# Shaping an antibody against a MORN repeat surface

A surface that interleaves lysines with leucines and aromatic rings poses a mixed chemical problem: a binder has to cover greasy side chains while accommodating the positive charges beside them. The target here, a MORN repeat-containing protein from Bacteroidota (possibly one domain of it), displays that pattern along its strands, next to a hydrophobic C-terminal end. All structures and binding effects described here are predicted by computer, and none is measured in a laboratory.

Target sequence: MPTTIHKGRYTNNSDIICTFDGKNIYKGRYNNMSDQLFLFDGKHIYKGRYTNMSDVLYTYDGKHLYKGRYTNMSDILYTFDGKHIYKGRYTNMSDILYTFDGKHLYKGRYTNSSDILYTVDGSFPMPLWIVVI

Starting antibody Fv: VH: EVQLVQSGAEVKKPGSSVKVSCKASGGSFNNYAISWVRQAPGQGLEWMGGIRLILDLANYAQKFQGRVTITADESTSTAYMELSSLRSEDTAVYYCARTDWFEIIDDGGSWGQGTLVTVSS VL: NFMLTQPHSVSESPGKTVTISCTRSSGSIGSDDVYWYQQRPGSAPTTVIYKDNKRPSGVPDRFSGSIDSSSNSASLTISGLKTEDEADYYCQSFDPRNQESVFGGGTKLTVL

Folding the sequences together gives this model.
């Protein structure tokens, strides 16, 4: 079953903003080719459905997300530690933008229900939040 | 360079709605967000909301939640802002702007020319 | 959420240097990029600084932006002031946590 991403704290079909099939992100709740937006191969996030180098938006090395197709230190945009999304290359508490507990994406560092931005039904890799948020 | 061209000035009665358009040209329409910012006479800039074009996902300032609807039509490269239940204090120039919502754009963005909306009885 | 506070007005003579401040009320000024816009009377805003200290193409290098962590503020500095620099100036940050833009109240620059 594809992963669904919902705006807000519930998993109603009317709240679905995109789906993820393990490789592609699709707009809306259907996995039609005409709705395909992004491709993730575990390293690069591509705009569109092809793996051309000119389509690379971001590079992920398991810890950092880089702007573009290379892993230069100056291109680091975000850091992930499995729970938090940090702005920049460090994991200081003041750098936390979002928290993900495997079900909800929260604004900030806490997991209060009032902080919920999105809800996931399924599995969603941390770096893909950057093209959703 | 992305250019933003807005629809013309409007005069509205209290209680009605207005829908302002913002047509983008140049660049890829889906690569950015469009924000809507208004400016009442003699006042500063006030963010109303925006739309992330690639996901068709709008967010609104809390003050305008329930009265504003922001949409986009990819086929015409046009964003829209509709403000309902107009009152005299909604008289303002309404701007659209291309913004770097989540690090997608690295060029400082651009602004539309503005649309004057006058709400008078 | 946070607010951005600017002085209401500043003035300075042609050829001199002026600095316009933008103070953040909560959270660190360095957490979110700061943008600066110039708005001349009757005109739409234009960007003069983005991402704290970068200039768009066509903006003169006498415009500069900086961040001061100790005062929790951003600054727009305009050196070699010209009469055409007389305008309103706004700072702005996008708050990705609340998914909202925050504008400063604006500063009227008078060149005397």
């Amino acid at each position: 079953m594809p992963t669904t991403i919902h705006k807000g704290r519930y998993t109603n079909n009317s709240d679905i903003i995109c789906t993820f099939d393990g490789k592609n992100i699709y707009k809306g709740r259907y996995n039609n080719m005409s709705d395909q937006l992004f491709l993730f191969d575990g390293k690069h996030i591509y705009k569109g459905r092809y793996t051309n180098m000119s389509d690379v938006l971001y590079t992920y090395d398991g810890k950092h997300l880089y702007k573009g197709r290379y892993t230069n230190m100056s291109d680091i945009l975000y850091t992930f530690d499995g729970k938090h999304i940090y702005k920049g290359r460090y994991t200081n508490m003041s750098d936390i933008l979002y928290t993900f507990d495997g079900k909800h994406l929260y604004k900030g560092r806490y997991t209060n229900s009032s902080d919920i931005l999105y809800t996931v039904d399924g599995s969603f890799p941390m770096p893909l939040w950057i093209v959703v948020i | 360079e992305v250019q933003l061209v807005q629809s013309g000035a409007e005069v509205k009665k209290p209680g009605s709605s207005v829908k302002v358009s913002c047509k983008a040209s140049g660049g890829s329409f889906n690569n950015y967000a469009i924000s809507w910012v208004r400016q009442a006479p003699g006042q500063g800039l006030e963010w109303m909301g925006g739309i992330r074009l690639i996901l068709d996902l709008a967010n609104y300032a809390q003050k305008f939640q329930g009265r504003v609807t922001i949409t986009a039509d990819e086929s015409t490269s046009t964003a829209y802002m509709e403000l309902s239940s107009l009152r005299s204090e909604d008289t303002a120039v309404y701007y659209c702007a291309r913004t770097d919502w989540f690090e997608i754009i690295d060029d400082g963005g651009s602004w539309g020319q503005g649309t004057l909306v006058t709400v008078s009885s | 959420n946070f607010m951005l506070t600017q002085p209401h007005s500043v003035s300075e003579s042609p050829g001199k240097t002026v600095t316009i401040s933008c103070t953040r009320s909560s959270g660190s000024i360095g957490s979110d990029d700061v943008y600066w816009y110039q708005q001349r009377p009757g005109s739409a805003p234009t960007t003069v600084i983005y991402k704290d200290n970068k200039r768009p193409s066509g903006v003169p290098d006498r415009f500069s932006g900086s961040i001061d962590s100790s005062s929790n503020s951003a600054s727009l500095t305009i050196s070699g002031l010209k009469t055409e620099d007389e305008a309103d100036y706004y700072c702005q940050s996008f708050d990705p946590r609340n998914q909202e833009s925050v504008f400063g109240g604006g500063t009227k620059l008078t060149v005397l």

Binder residues are marked heavy or light, and numbering runs sequentially along each chain rather than following an antibody scheme. Each trial edits the incumbent, the best design so far, and is compared with it.

## 1. Heavy L55→D

Heavy L55→D, in CDR-H2, gives a poorer predicted binder and is dropped. The leucine rests against target V132, whereas the aspartate variant cannot be placed on the target with confidence. A carboxylate is costly to strip of water, and a valine offers it nothing in return, which probably explains the decline.

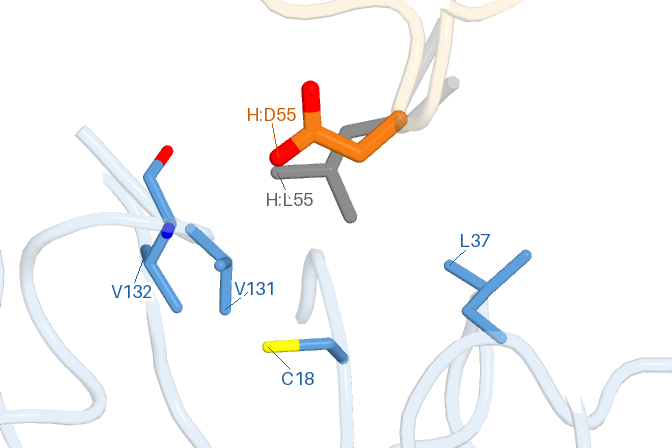
Heavy L55→D laid onto the earlier pose near target L37, V131 and V132, with the old side chain gray, the new one orange and target residues blue. Each close-up shows one of several predicted models, with close polar atoms joined by dashes; only those that persist from model to model count as bonds in the text.

## 2. Heavy W101→Y

Heavy W101→Y, in CDR-H3, ranks higher and becomes the incumbent. The tryptophan has no consistent contact, but the tyrosine hydrogen-bonds to the backbone of target V131 and I133. Even hydrophobic residues have polar backbone groups, and a smaller ring tipped with a hydroxyl seems well suited to reach them.

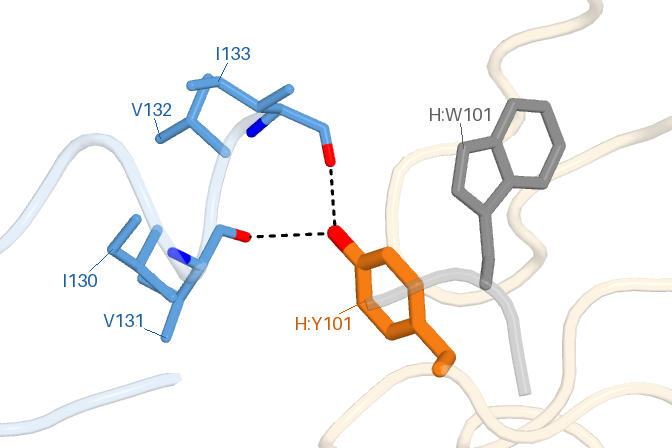
Heavy W101→Y beside target I130 to I133, with the old binder laid onto the new pose.

## 3. Light R97→S

Light R97→S, in CDR-L3, scores below the incumbent, so arginine stays. It lies against target L97, while the short serine only grazes target K107 and L117. Elsewhere, heavy R52 loses its packing with target I133. New polar contacts appear, including salt bridges from light D32 to target K107 and light D52 to target K87, but they apparently do not repay the lost packing.

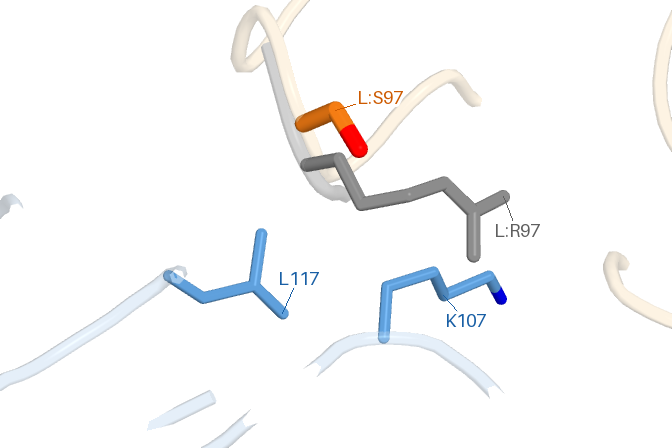
Light R97→S near target K107 and L117, with the old binder laid onto the new pose.

## 4. Heavy E103→Y

Heavy E103→Y, in CDR-H3, is computed to be strongly unfavorable and is discarded. The glutamate's backbone hydrogen-bonds to target K67, and no reliable pose emerges with tyrosine. Since tyrosine has the same backbone, the cause may be its bulky ring or the loss of negative charge near a lysine.

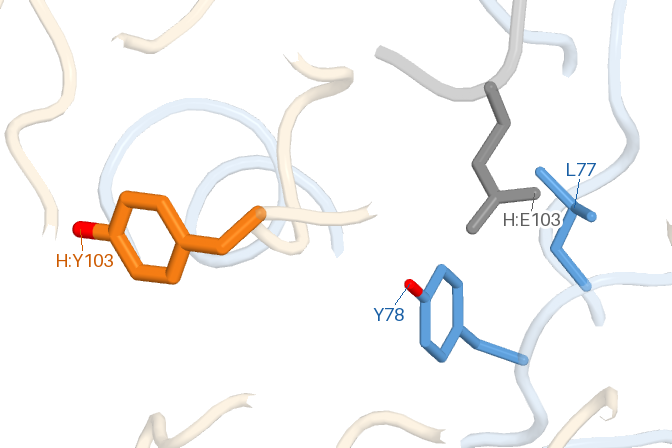
Heavy E103→Y laid onto the earlier pose, beside target L77 and Y78.

## 5. Heavy R52→G

With heavy R52→G, in CDR-H2, the design ranks far lower, and the incumbent stands. The arginine hydrogen-bonds to target Y118 and to the backbone of target V132 and I133, and also packs against I133. Glycine has neither the hydrogen-bonding tip nor the long stem, a likely reason why this variant finds no dependable pose.

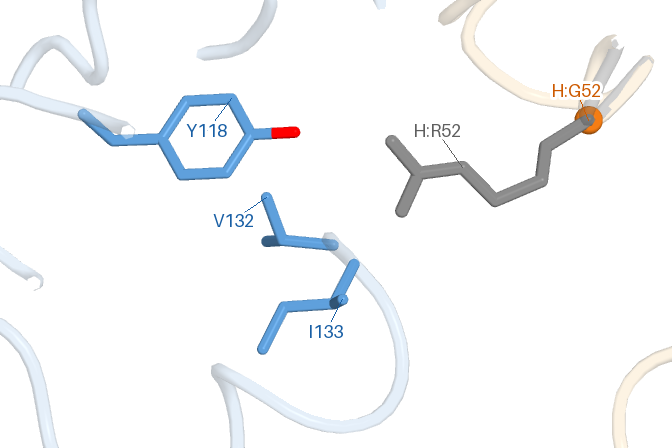
Heavy R52→G with target Y118, V132 and I133.

## 6. Heavy F102→W and E103→V

Together, heavy F102→W and E103→V make a much poorer predicted binder, and neither is kept. In CDR-H3, the phenylalanine nestles among target F38, L57 and V131, with its backbone bonded to target Y58, while the glutamate's backbone bonds to target K67. The variant's placement is uncertain. Tryptophan may crowd the hydrophobic patch, and valine removes a charge, but their effects cannot be separated.

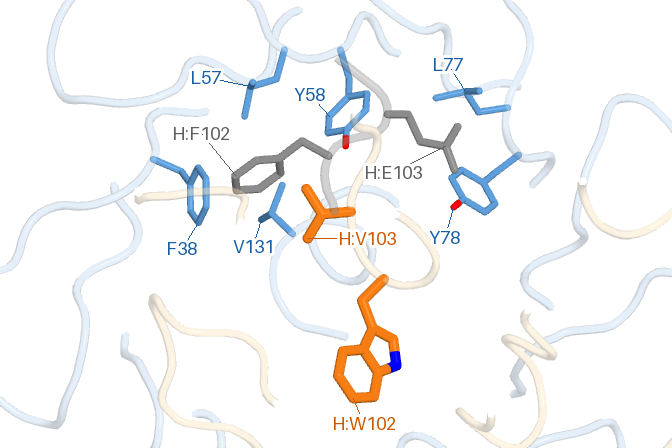
Heavy F102→W and E103→V laid onto the earlier pose, among target F38, L57, Y58, L77, Y78 and V131.

## 7. Heavy F102→W and D106→L

The CDR-H3 pair heavy F102→W and D106→L scores far below the incumbent and is set aside. The aspartate only brushes target K67, whereas the phenylalanine is well packed, and the variant has no trustworthy pose. Suspicion falls on the tryptophan, shared with the previous trial. However, both pairs also remove an acid near target K67, so the cause remains open.

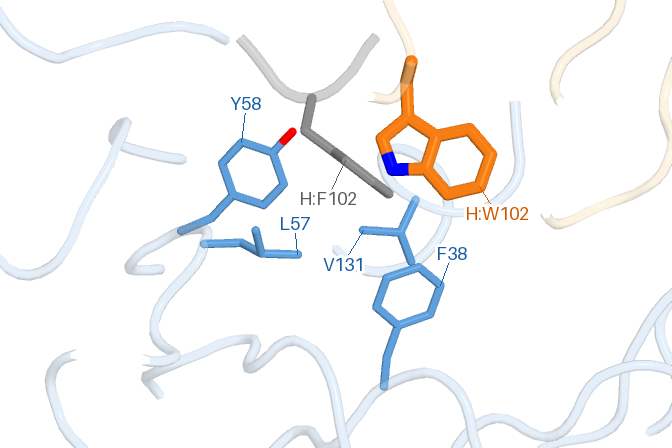
Heavy F102→W laid onto the earlier pose, with target F38, L57, Y58 and V131.

## 8. Light P96→F

Light P96→F, in CDR-L3, is computed to be unfavorable, and proline remains. The proline sits against target L97 and makes a backbone hydrogen bond to target Y98. Phenylalanine packs with target L97 and K107 but lacks that bond. Proline's rigid ring may hold the loop in a shape that matters more than extra hydrophobic surface.

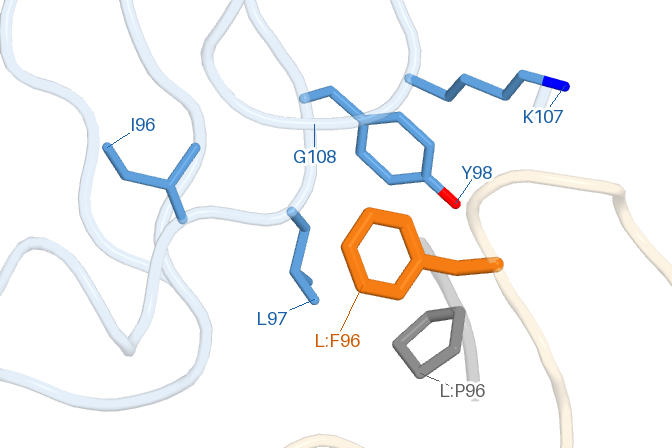
Light P96→F near target L97, Y98 and K107.

## 9. Light P96→W and R97→V

Combining light P96→W with R97→V yields a design that ranks far lower and is not carried forward. Both original residues lean on target L97, and their replacements leave no convincing model of the complex. The result agrees with the earlier single edits at these positions, although it does not show which change costs more.

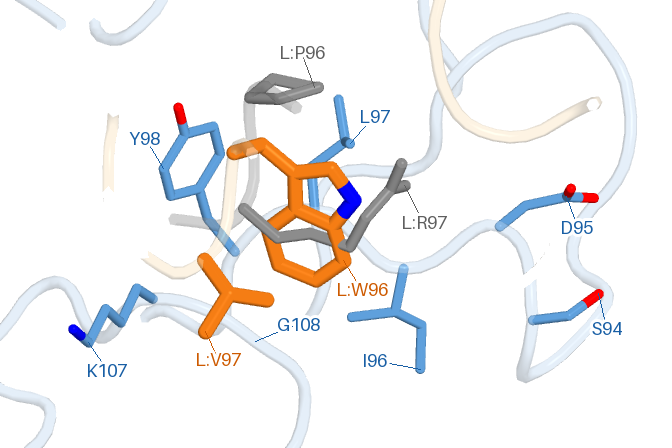
Light P96→W and R97→V beside target I96, L97, Y98 and K107.

## 10. Heavy S28→T and L57→I

Heavy S28→T and L57→I produce a better predicted binder, and both enter the incumbent. In CDR-H1, the serine's faint contact with target K47 gives way to no steady contact. In CDR-H2, the leucine packs against target I17 and Y118, while isoleucine only skims these and target K7 and V132.

Any benefit therefore seems indirect. Heavy L55 gains packing with target L37, heavy F102 with target K47, and heavy E103 forms a salt bridge to target K67. In exchange, the hydrogen bonds from heavy Y101 to target V131 and heavy F102 to target Y58 disappear. Neither edit can be credited alone.

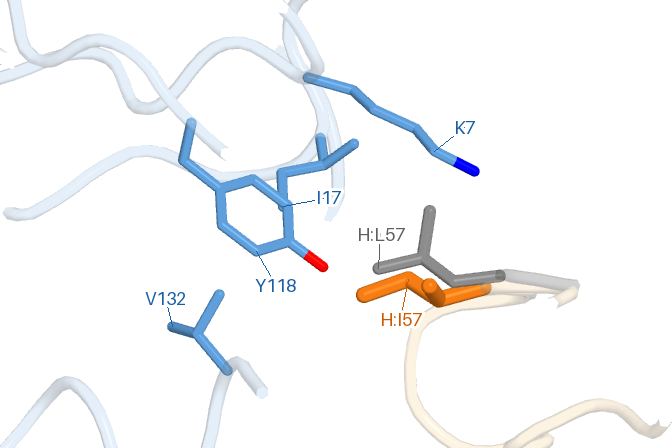
Heavy L57→I among target K7, I17, Y118 and V132.

## 11. Heavy I105→E

Heavy I105→E, in CDR-H3, scores above the incumbent and replaces it. Neither side chain holds a steady contact with the target, but the pose shifts. Heavy N30 gains a hydrogen bond to target K47, heavy I57 settles against target I17, and heavy F102 recovers its backbone bond to target Y58. Contacts from CDR-H2 to target K7, L37 and V132 are lost.

These exchanges do not clearly explain the gain. One possibility is longer-range attraction between glutamate and the lysine-rich surface.

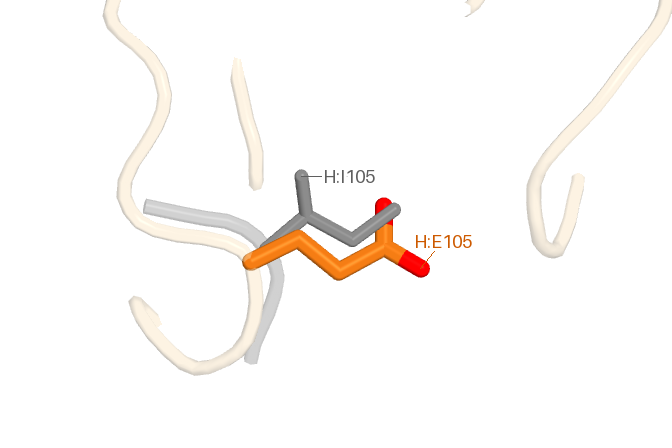
Heavy I105→E, with the old binder laid onto the new pose and no target residue close enough to draw.

## 12. Heavy N31→I

Heavy N31→I, in CDR-H1, makes a much poorer predicted binder and is rejected. Asparagine hydrogen-bonds to target K47, while isoleucine finds no lasting partner, and neighboring heavy N30 loses its bond to the same lysine. Light-chain bonds to target K87 and Y58 also go, although heavy R52 regains one to target V132. The lysine appears to need a polar partner here.

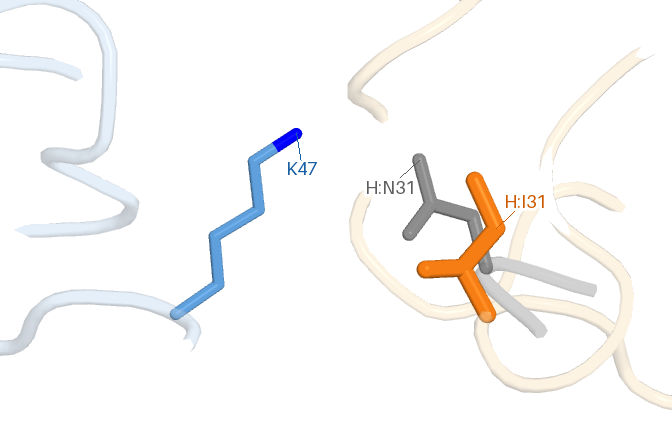
Heavy N31→I next to target K47.

## 13. Heavy E103→G

Heavy E103→G ranks far lower, so glutamate is retained. In the current pose it only lightly touches target K67, L77 and Y78, and glycine actually makes a backbone hydrogen bond to K67. Local contacts thus do not explain the drop. Glycine may loosen CDR-H3 as well as removing a charge, which would fit the loss of contacts elsewhere with target K47, K87 and K107.

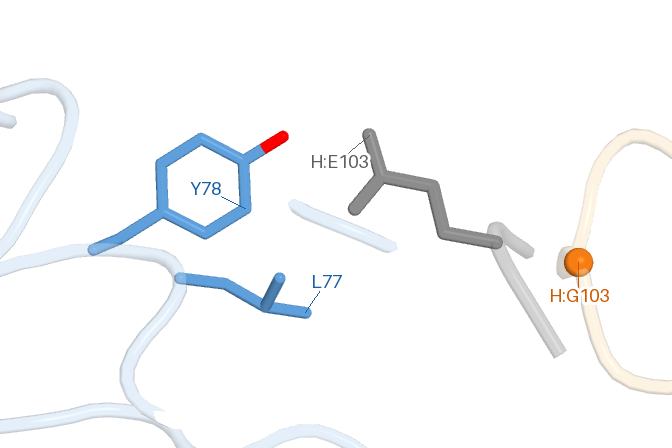
Heavy E103→G beside target L77 and Y78.

## 14. Light D95→T

Light D95→T, in CDR-L3, is computed to be favorable and joins the incumbent. The aspartate has a hydrogen bond to target Y98 and a salt bridge to target K107, yet threonine makes no persistent contact. Heavy I104 gains packing against target Y58, while light R97 loses its bond to that tyrosine and light N98 its packing with target L117.

The contacts offer no clear explanation. Perhaps the salt bridge returns less than it costs to remove water from the aspartate.

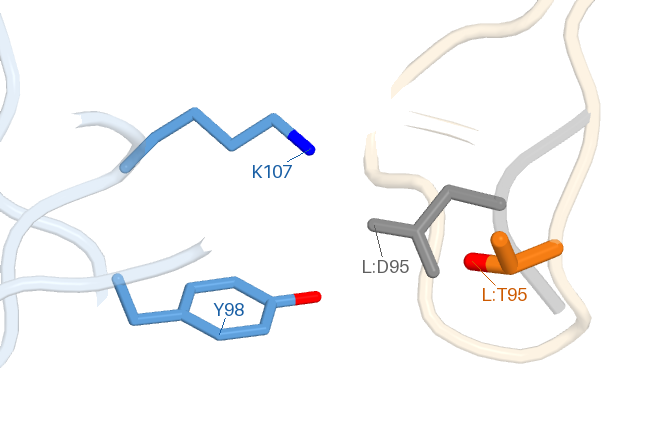
Light D95→T with target Y98 and K107.

## 15. Heavy N31→D

Heavy N31→D scores about level with the incumbent, which stays unchanged. The hydrogen bond to target K47 becomes a salt bridge, heavy N30 loses its bond to that lysine, and light R97 gains packing with target I130. Set beside the isoleucine result, this suggests that an oxygen able to meet the lysine matters more than a full charge.

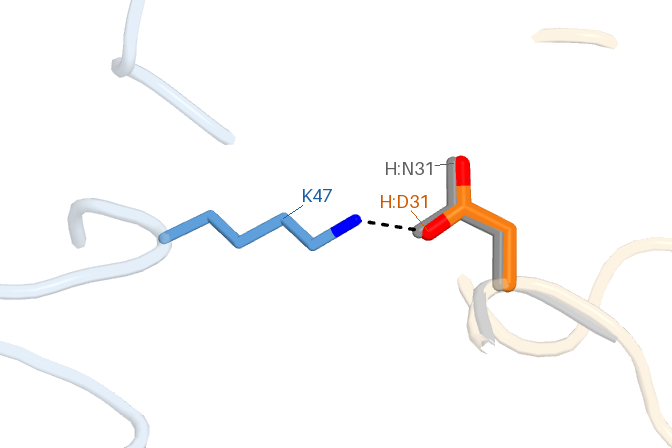
Heavy N31→D next to target K47.

## 16. Heavy D106→E

Heavy D106→E leaves the ranking essentially unchanged and is not adopted. Aspartate scarcely reaches target K67, whereas the longer glutamate forms a salt bridge with it, and light R97 again picks up target I130. Restraining two flexible, well-hydrated side chains may cost about as much as their pairing provides.

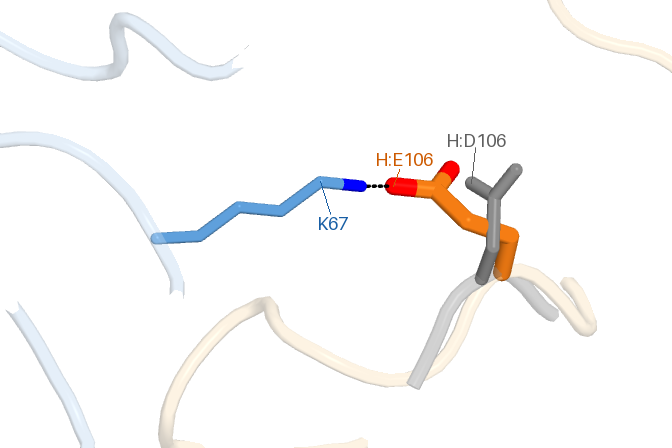
Heavy D106→E next to target K67.

## 17. Light S31→Y and R97→I

Light S31→Y with R97→I scores far below the incumbent, and both edits are dropped. In CDR-L1, serine grazes target L97 and K107, and tyrosine makes similarly slight contacts with target K87, S94, I96 and L97. Light R97 by now packs against target I133 and hydrogen-bonds to the backbone of target I130, but isoleucine keeps only the packing.

Heavy E103 also loses its bond to target Y78, and heavy I104 its packing with target Y58 and K67. Losing the arginine plausibly contributes, given the earlier serine result, but the tyrosine may share the blame.

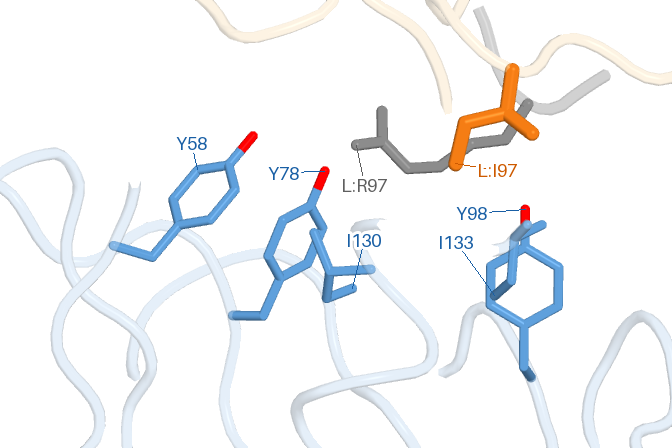
Light R97→I among target Y58, Y78, Y98, I130 and I133.

## The final design and what this target wants

The best design is the incumbent from trial 14, carrying heavy S28→T, L57→I, W101→Y and I105→E, and light D95→T. It is a far better predicted binder than the start, and its interface is modelled with confidence.

Final sequence: VH: EVQLVQSGAEVKKPGSSVKVSCKASGGTFNNYAISWVRQAPGQGLEWMGGIRLILDIANYAQKFQGRVTITADESTSTAYMELSSLRSEDTAVYYCARTDYFEIEDDGGSWGQGTLVTVSS VL: NFMLTQPHSVSESPGKTVTISCTRSSGSIGSDDVYWYQQRPGSAPTTVIYKDNKRPSGVPDRFSGSIDSSSNSASLTISGLKTEDEADYYCQSFTPRNQESVFGGGTKLTVL

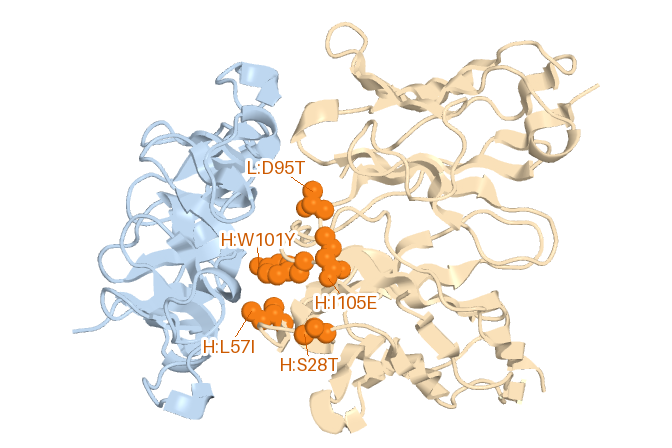
The whole final complex, with the target pale blue, the binder pale orange and side chains that differ from the start as orange spheres.

The predictions favor a binder that meets the target's C-terminal end with both packing and hydrogen bonds to its backbone. Arginines at heavy 52 and light 97 and tyrosine at heavy 101 supply that combination, with leucine at heavy 55 covering target V132. On the strands, heavy I54, F102 and I104 provide hydrophobic cover for target L37, F38, L57 and Y58.

Around the lysines, the models favor polar partners: asparagine or aspartate at heavy 31 for target K47, and glutamate at heavy 103, which lies near target K67 and bonds to target Y78. Light D32, D33 and D52 pair with target K87 or K107, though no trial edits them. Proline at light 96, threonine at light 95 and glutamate at heavy 105 are also preferred, possibly for indirect reasons.

The predictions argue against an acid at heavy 55, a hydrophobic residue at heavy 31, giving up either arginine or heavy E103, and large rings at light 96. Tryptophan at heavy 102 is suspect, though tested only in pairs. An added salt bridge is not enough to raise a design's rank, so each edit is best judged across the whole modelled interface.